# Fitting an antibody to RecX

An arginine sits on a helix of the regulatory protein RecX from Oscillospiraceae, offering a binder both a positive tip and a long, greasy stem. It belongs to the site addressed here by an antibody Fv. Every structure and binding effect below is inferred by computation, and none has been observed in an experiment.

The target sequence is: MKLTLSQGEPVCMNADIISRYGLKGGMTVPESAWAEIVHADVFRRARERAMYLLDYRGYSYAELVKKLMDNYDEDICFEVADKLAELGFLNDRRYAEALAVRLCETKLLGAYRALPYMREKGIPMRLIKEALEPYEETASERAAELVRKKYMKYYDPEDRAMMQKLKNALARQGYSFSEIKQAIELLGEEPDL

The starting antibody is: VH: QVQLQQPGAELVKPGASVKLSCKASGYFFILYFMHWVKQRPGRGLEWIGRIEPGDGDTAYNEKFKSKATLQVDKPSSTAYMQLSSLTSEDSAVYYCARDGKKPPDSLAYWGQGTTLTVSS VL: QAVVTQESALTTSPGETVTLTCRSSTGAVGDNRYINWVQEKPDHLFTGLIGGISDRFPGVPARFSGSLIGDKAALTITGGQTEDEAIYFCALEENGVWVFGGGTKLTVL

Predicted structure:
Amino acid sequence: MKLTLSQGEPVCMNADIISRYGLKGGMTVPESAWAEIVHADVFRRARERAMYLLDYRGYSYAELVKKLMDNYDEDICFEVADKLAELGFLNDRRYAEALAVRLCETKLLGAYRALPYMREKGIPMRLIKEALEPYEETASERAAELVRKKYMKYYDPEDRAMMQKLKNALARQGYSFSEIKQAIELLGEEPDL
Amino acid sequence: QVQLQQPGAELVKPGASVKLSCKASGYFFILYFMHWVKQRPGRGLEWIGRIEPGDGDTAYNEKFKSKATLQVDKPSSTAYMQLSSLTSEDSAVYYCARDGKKPPDSLAYWGQGTTLTVSS
Amino acid sequence: QAVVTQESALTTSPGETVTLTCRSSTGAVGDNRYINWVQEKPDHLFTGLIGGISDRFPGVPARFSGSLIGDKAALTITGGQTEDEAIYFCALEENGVWVFGGGTKLTVL
């Protein structure tokens, strides 16, 4: 709804806020009370936007704040995100766990690539480390599987240059030197491919 | 344009507390660790601790665990360090430093430092 | 209770290559340790140079490189310049705690 003020430009405001605060034409409102009313209206708009985004997909706390900041001031964005986290609509631990599955199990990435990606999503470092810890034991096996899917063209134990290309490819996918070495050993234990 | 703005000087009395500020700009504040470092003449540098602004998680050097408290105000992009029960040993220059993100938990960008003088 | 040891002072000339080292009292510098190199210029002007082992921070000149040499961390300045005259600190992470070395004063003559 649109409100016409005696000073300044007209203000659009949600009908529920107008009803809740009893706003009527010709009414005089103290500046501090008006600031509270405007804040409540802006908070409601930002929360509606946040719920729309969350209905579409999961977000980390930081991702949601950053997305809301496209249209709202930081203090409102943090207030909304804090409220939604309190209510369980934001859960960075669960988000980190789901993302780790996608990065490690589906994309077969090593920790050195998965961790920076998760940090770009704004997940707290402690939760990233917790989510990636179960994948440490399977890293060499996942690297070997990645070779079988994408890099067998470089696997030639008698060609040092090709094996270096293989190692470089696995390093770019986030595997450590020791994980790569173990993956190559696993590939050497298999029947002819 | 990462910038960390610190007050240049603070003068306080022994036994008091002080809250040093570090105003960050040029980046999304909650994505990066903030570290605090103490420098005294002839004593080199001492790492005090760090805070992750997104969830308020902290880690401290044991030497400073009862002396320093790290906090943030996310909306204003400001990190704080409170130093309690001040003595002359607390007179130093104090820096905030932001990590480089790659690797995380690093000391990439530094404030200009706040010179704290504890004097009666 | 780690002690981090650096050369107290080194002298070089413009165009020369110089290497600064960083050693920990608790063991070899390497796997499972993060290393930072930081430059201090006059009036408390601190700049991060290297993180991890060899990762240069954005804006750091390519003449600065980090590495491991034996059981030590190393900062190499290839083709040093007069503006590289500064104090260089290394910092090592151990069990969640960062420990600084005493700093190396580099003089460029």

H: and L: mark the antibody's heavy and light chains, and residues without a prefix belong to RecX. Numbering runs sequentially along each chain rather than following an antibody scheme. Each round mutates the parent, the best design so far, and is judged against it.

## 1. Three aspartates

H:D57S/H:D99I/H:D105I removes three negative charges. In CDR-H3, H:Asp99 forms a salt bridge with Arg119, the arginine introduced above, and H:Asp105 grazes it. H:Asp57 in CDR-H2 has no stable contact. Can the antibody spare these charges?

The variant is expected to be a much weaker binder, and it has no reliable pose. Isoleucine cannot form the salt bridge, a plausible cause, though the mutations cannot be judged separately.

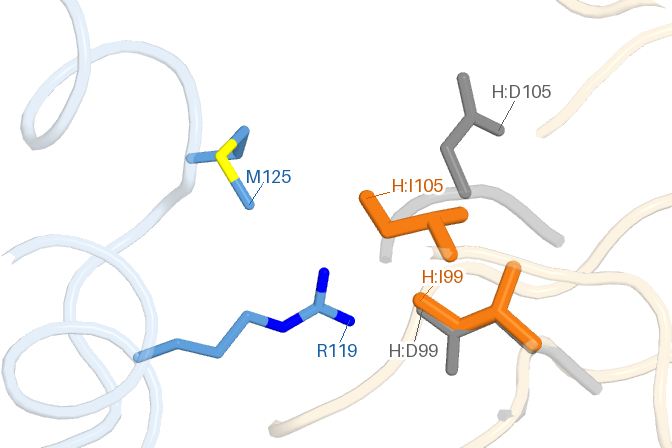
H:D99I and H:D105I near Arg119 and Met125, overlaid on the parent's pose, with old side chains gray, new ones orange and target residues blue. Dashes in these pictures mark polar contacts in a single prediction; the discussion ignores those that don't recur across predictions.

## 2. Two rings and a proline

H:F28Y/H:F33P/H:P104V alters three packing residues. In CDR-H1, H:Phe28 lies against the helical Ala62, Val65, Lys66 and Met69, while H:Phe33 meets Met125. H:Pro104 in CDR-H3 touches Leu115, Arg119 and Met125. Will other largely nonpolar side chains serve?

The predicted effect is strongly negative, with no dependable placement on RecX. Removing one proline and adding another may reshape both loops, and tyrosine brings a hydroxyl to a greasy patch. Any of these could be responsible.

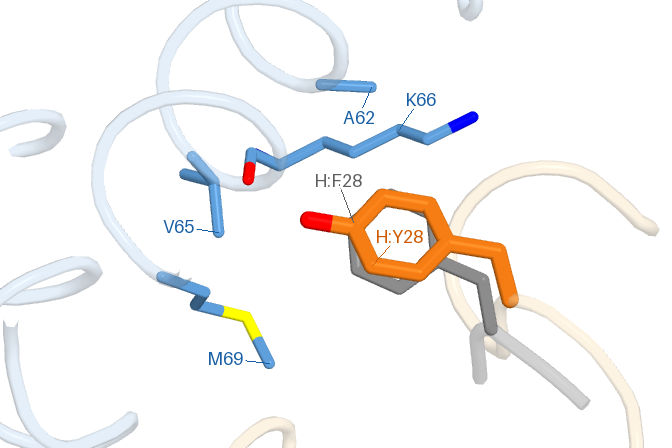
H:F28Y beside Ala62, Val65, Lys66 and Met69.

## 3. Leucines in CDR-H2

H:Y32Q/H:E52L/H:D55L replaces a tyrosine that brushes Arg119 and two acids that rest on Pro124. H:Glu52 also packs against Met125 and hydrogen-bonds to its backbone, while H:Asp55 pairs with Arg126. What happens when the acids become hydrophobic?

The set is computed to be highly unfavorable, leaving the pose uncertain. Leucine side chains can neither accept a hydrogen bond nor balance an arginine, so the loss of these polar links is a reasonable suspect.

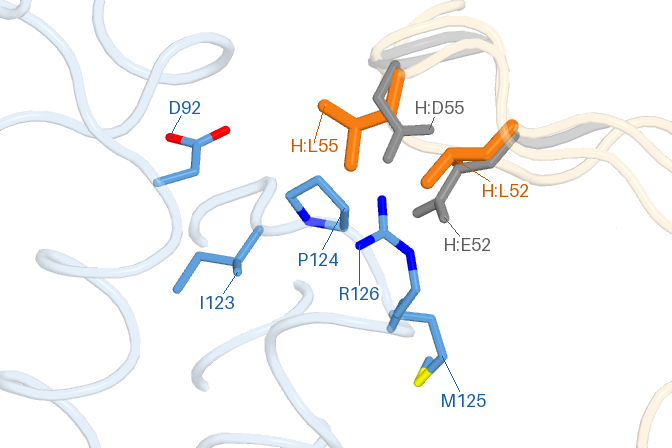
H:E52L and H:D55L on the parent's pose, near Asp92, Pro124, Met125 and Arg126.

## 4. Tyrosine, glycine and glutamate

H:F28Y/H:L31G/H:P104E revisits H:Phe28 on the Val65 helix and H:Pro104 beside Leu115. It also strips the side chain from H:Leu31, which touches Gly122 and hydrogen-bonds to Arg119 through its backbone. Does this combination suit the site?

It is expected to hurt badly, and no credible pose emerges. Glycine may loosen CDR-H1, while glutamate puts charge where proline packed. H:F28Y is shared with round 2, but both rounds also replace H:Pro104, so the tyrosine cannot be singled out.

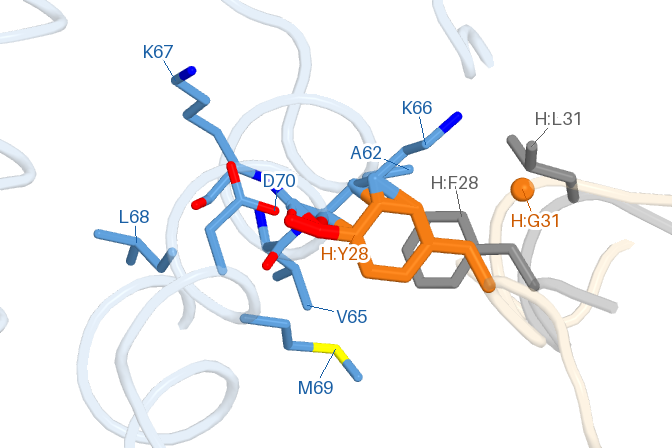
H:F28Y and H:L31G near Ala62 and the stretch from Val65 to Asp70.

## 5. A serine in CDR-L1

L:N32S shortens an asparagine that has no lasting contact with RecX. Does a smaller polar group make a difference?

The mutation is predicted to be harmless but brings no gain, so the parent stays. Serine only skims Tyr112, and apparently little is at stake here in this pose.

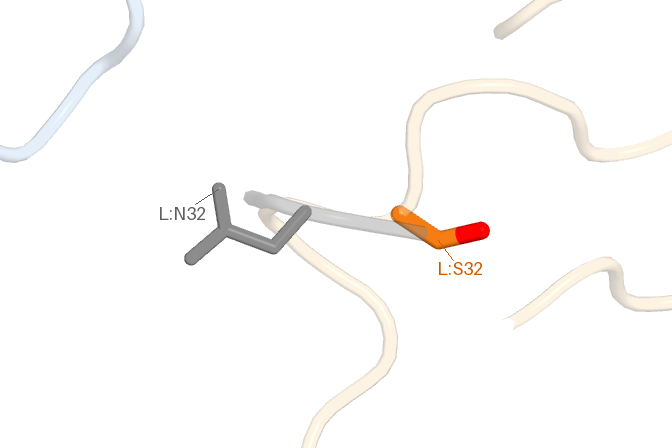
L:N32S with the parent overlaid on the new pose, and no target residue near enough to draw.

## 6. An acid at H:33

H:F33D exchanges the ring that packs on Met125 for a short carboxylate. With Arg119 nearby, is charge a fair trade?

This mutation alone is expected to make a far weaker binder, with no trustworthy pose. Methionine probably needs a nonpolar neighbor here, and aspartate is costly to pull out of water. The result also makes H:F33P a stronger suspect in round 2.

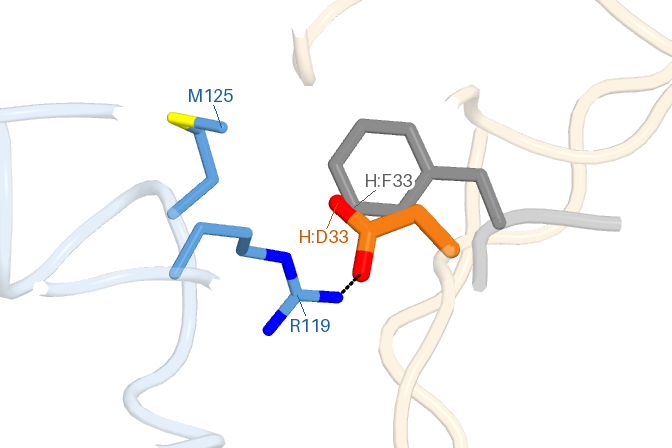
H:F33D beside Arg119 and Met125.

## 7. Three loops at once

H:G54Q/H:K102G/L:A28P changes CDR-H2, CDR-H3 and CDR-L1 at residues that have no consistent target contact. Can such positions matter?

The set is predicted to be helpful, and all three mutations enter the new parent. H:Gln54 lightly touches Tyr61, Ala62, Asp92, Gly122 and Pro124, while H:Gly102 and L:Pro28 make no steady contact. Elsewhere, H:Phe28 gains Phe78 and L:Asp31 reaches Phe177. H:Lys74 leaves Phe78, H:Pro104 leaves Met125, and H:Lys101 loses its salt bridge to Glu120. Altered loop flexibility may reseat the antibody, but no single mutation can take the credit.

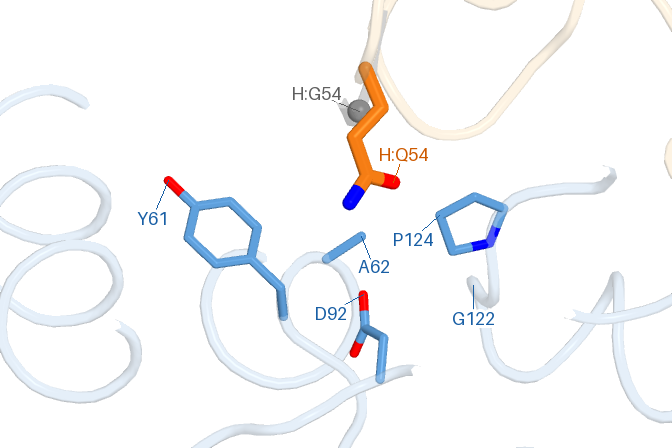
H:G54Q among Tyr61, Ala62, Asp92, Gly122 and Pro124.

## 8. A lysine and two leucines

H:I30K/H:Q54L/L:R33L adds charge at H:Ile30, which packs on Ala62 and Phe78. It also removes polarity from the lightly engaged H:Gln54 and from L:Arg33, which grazes Tyr112. How does this redistribution fare?

The predicted effect is large and negative, and the pose becomes unreliable. Lysine's charge seems ill suited to an alanine and a phenylalanine, although either leucine could contribute.

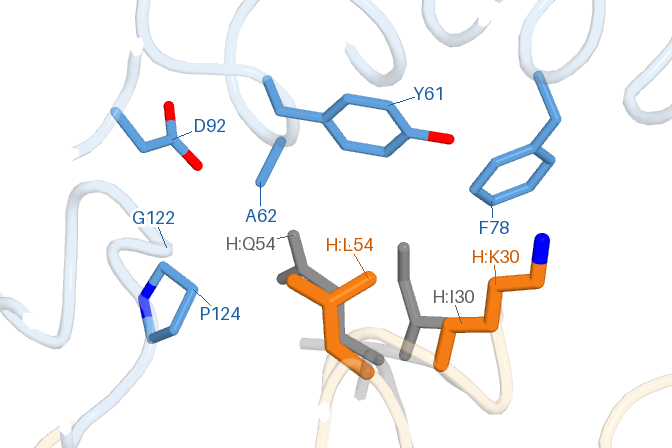
H:I30K and H:Q54L near Tyr61, Ala62, Phe78, Asp92, Gly122 and Pro124.

## 9. A ring at H:105

H:D105F puts phenylalanine in CDR-H3, where the parent's aspartate holds no steady contact. Is there a place for a ring so close to an arginine?

The variant is expected to be a stronger binder and becomes the parent. H:Phe105 packs against Leu115, Arg119 and Met125, probably covering a nonpolar surface that includes the arginine's stem. H:Leu31 also gains Lys66, L:Pro28 meets Phe177, and L:Asn32 meets Ser176. Isoleucine here was part of round 1's predicted loss, but the other two mutations may account for that.

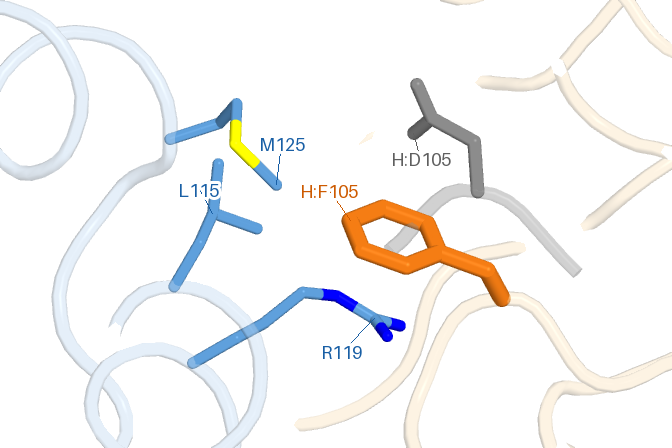
H:D105F beside Leu115, Arg119 and Met125.

## 10. Glutamine, tyrosine and histidine

H:D55Q/H:P104Y/L:N32H changes the salt-bridge partner of Arg126 and the proline now resting on Pro116 and Arg119. It also replaces L:Asn32, which packs on Tyr112 and Ser176 and makes a backbone hydrogen bond with Tyr112. Can larger side chains take over these roles?

Together they are computed to be very unfavorable. H:Gln55 touches Pro124 and hydrogen-bonds to Arg126, but lacks the charge. H:Tyr104 only brushes Tyr112 and Arg119, and L:His32 disengages. H:Leu31 slips from Ala62 and Lys66, and H:Phe33 from Arg119, suggesting a widely disturbed fit.

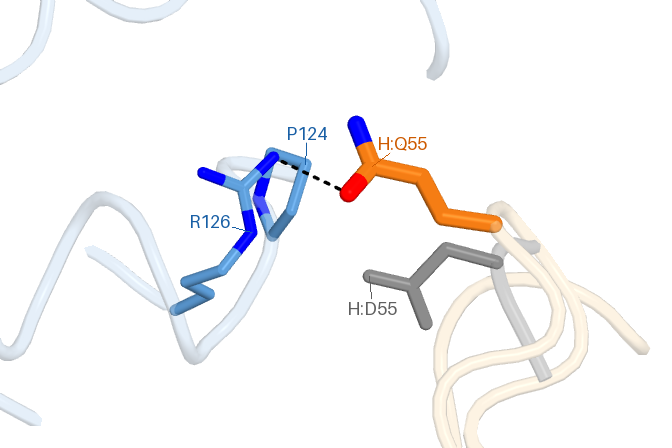
H:D55Q beside Pro124 and Arg126.

## 11. Both CDR1 loops

H:F28L/H:Y32H/L:D31N removes the ring lying on Val65, Lys66, Met69 and Phe78, and replaces the unengaged H:Tyr32. It also neutralizes L:Asp31, which packs on Phe177 and hydrogen-bonds to its backbone. Are the ring and the charge needed?

The predicted effect is neutral, and the parent is retained. H:Leu28 keeps the same partners, suggesting that nonpolar bulk suffices. H:His32 grazes Arg119, L:Asn31 only grazes Tyr112, and H:Ile30 picks up Tyr61.

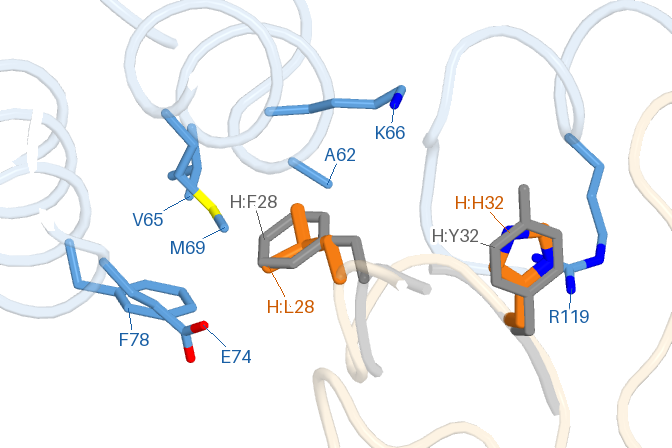
H:F28L and H:Y32H with Ala62, Val65, Lys66, Met69, Glu74, Phe78 and Arg119.

## 12. An alanine at L:31

L:D31A removes the carboxylate that bonds to the Phe177 backbone, this time as a lone mutation. How much is that bond worth?

The change is expected to neither help nor hurt, and it is not kept. Alanine settles against Ala171 and Arg172, while L:Asn32 trades Ser176 for Ala171 and a hydrogen bond to the Tyr175 backbone. The loop seems able to compensate with other contacts.

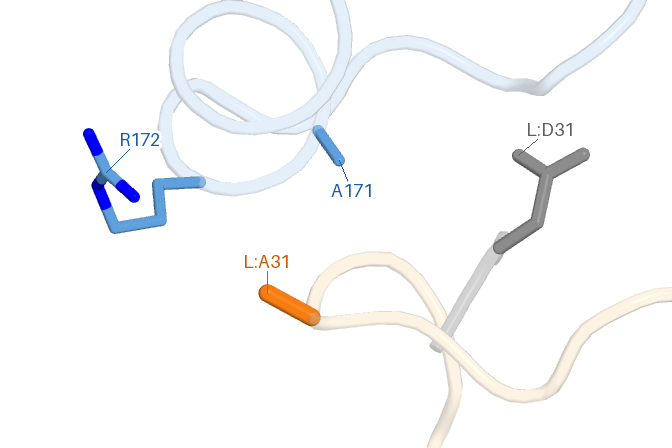
L:D31A near Ala171 and Arg172, with the parent overlaid on the new pose.

## 13. A lysine at L:32

L:N32K puts a long, positive side chain in place of the asparagine lying against Tyr112 and Ser176. Does the extra reach pay?

The mutation is predicted to be harmful. Lysine finds no stable partner. L:Asp31 gains hydrogen bonds to Ser178 and H:Pro104 reaches Leu115, but H:Phe105 loses Leu115 and H:Leu31 loses Ala62 and Lys66. Histidine also disengaged here, whereas serine was tolerated before these contacts formed, so a compact residue probably fits best.

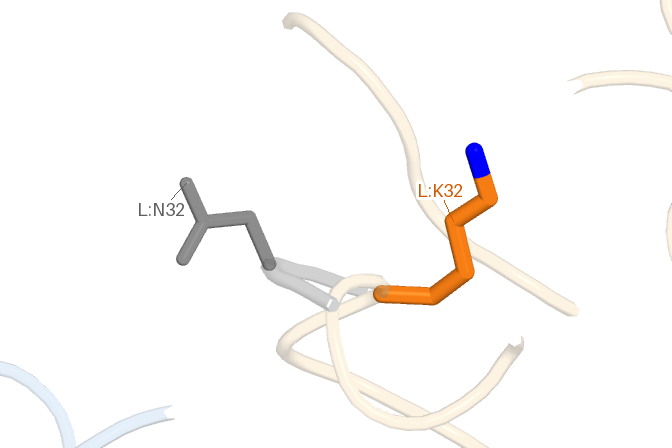
L:N32K with the parent overlaid on the new pose, where no target residue lies close enough to show.

## 14. An acid at H:30

H:I30D replaces the isoleucine on Ala62 and Phe78 with an aspartate of similar length. Will this patch accept a negative charge?

It is expected to hurt severely, and no convincing pose remains. Together with the lysine of round 8, this suggests that the patch needs hydrocarbon and resists either charge.

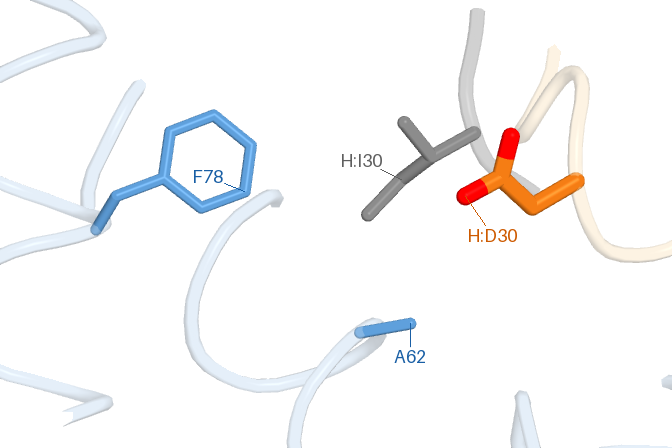
H:I30D beside Ala62 and Phe78.

## 15. Methionine, histidine and glutamate

H:Y32M/H:P104H/L:D31E replaces the unengaged H:Tyr32, the proline on Pro116 and Arg119, and the aspartate at Phe177. Can the interface absorb these together?

The variant is expected to be a much weaker binder. Its pose shifts, with H:His104 on Tyr112, H:Met32 brushing Arg119 and L:Glu31 brushing Ser178. H:Ile30 and H:Gln54 gain Tyr61, and the glutamine bonds to Asp92, but H:Phe28 loses Phe78 and H:Leu31 loses Ala62 and Lys66. Since the other two positions have tolerated changes, losing the proline is the likeliest cause, though unproven.

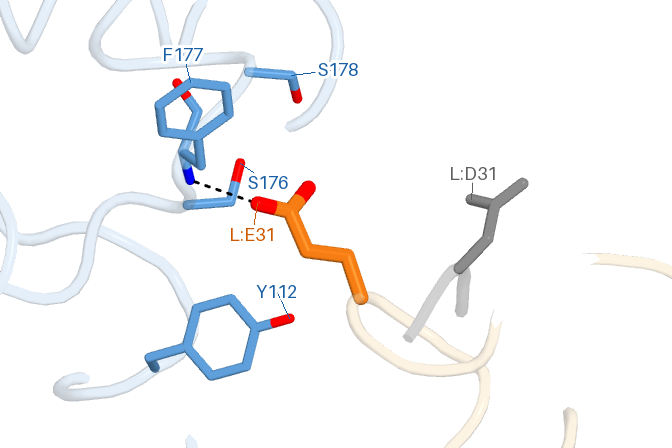
L:D31E near Tyr112, Ser176, Phe177 and Ser178, with the parent overlaid on the new pose.

## What RecX asks of a binder

The best design comes from round 9 and carries H:G54Q/H:K102G/H:D105F/L:A28P. It has a confidently modelled interface and is expected to be a much stronger binder than the start.

Its sequences are: VH: QVQLQQPGAELVKPGASVKLSCKASGYFFILYFMHWVKQRPGRGLEWIGRIEPQDGDTAYNEKFKSKATLQVDKPSSTAYMQLSSLTSEDSAVYYCARDGKGPPFSLAYWGQGTTLTVSS VL: QAVVTQESALTTSPGETVTLTCRSSTGPVGDNRYINWVQEKPDHLFTGLIGGISDRFPGVPARFSGSLIGDKAALTITGGQTEDEAIYFCALEENGVWVFGGGTKLTVL

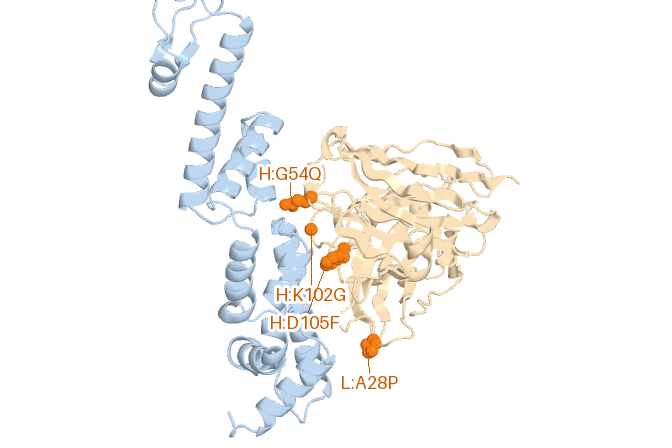
The final complex, with RecX pale blue, the antibody pale orange and side chains that differ from the start as orange spheres.

The predictions favor nonpolar cover on two helical patches. The surface formed by Ala62, Val65, Lys66, Met69 and Phe78 takes phenylalanine or leucine at H:28, isoleucine at H:30 and leucine at H:31. Around Leu115, Pro116, Arg119 and Met125, they favor phenylalanines at H:33 and H:105 with proline at H:104. Every variant lacking that proline fares far worse in the predictions, although it is never mutated alone.

The polar links worth keeping appear to be H:Glu52 to the Met125 backbone and H:Asp55 to Arg126, also tested only in combinations. CDR-L1 adds contacts around Tyr112 and Phe177, with some freedom at L:31 and a preference for compact asparagine at L:32. The predictions argue most clearly against charge at H:30 or H:33 and lysine at L:32.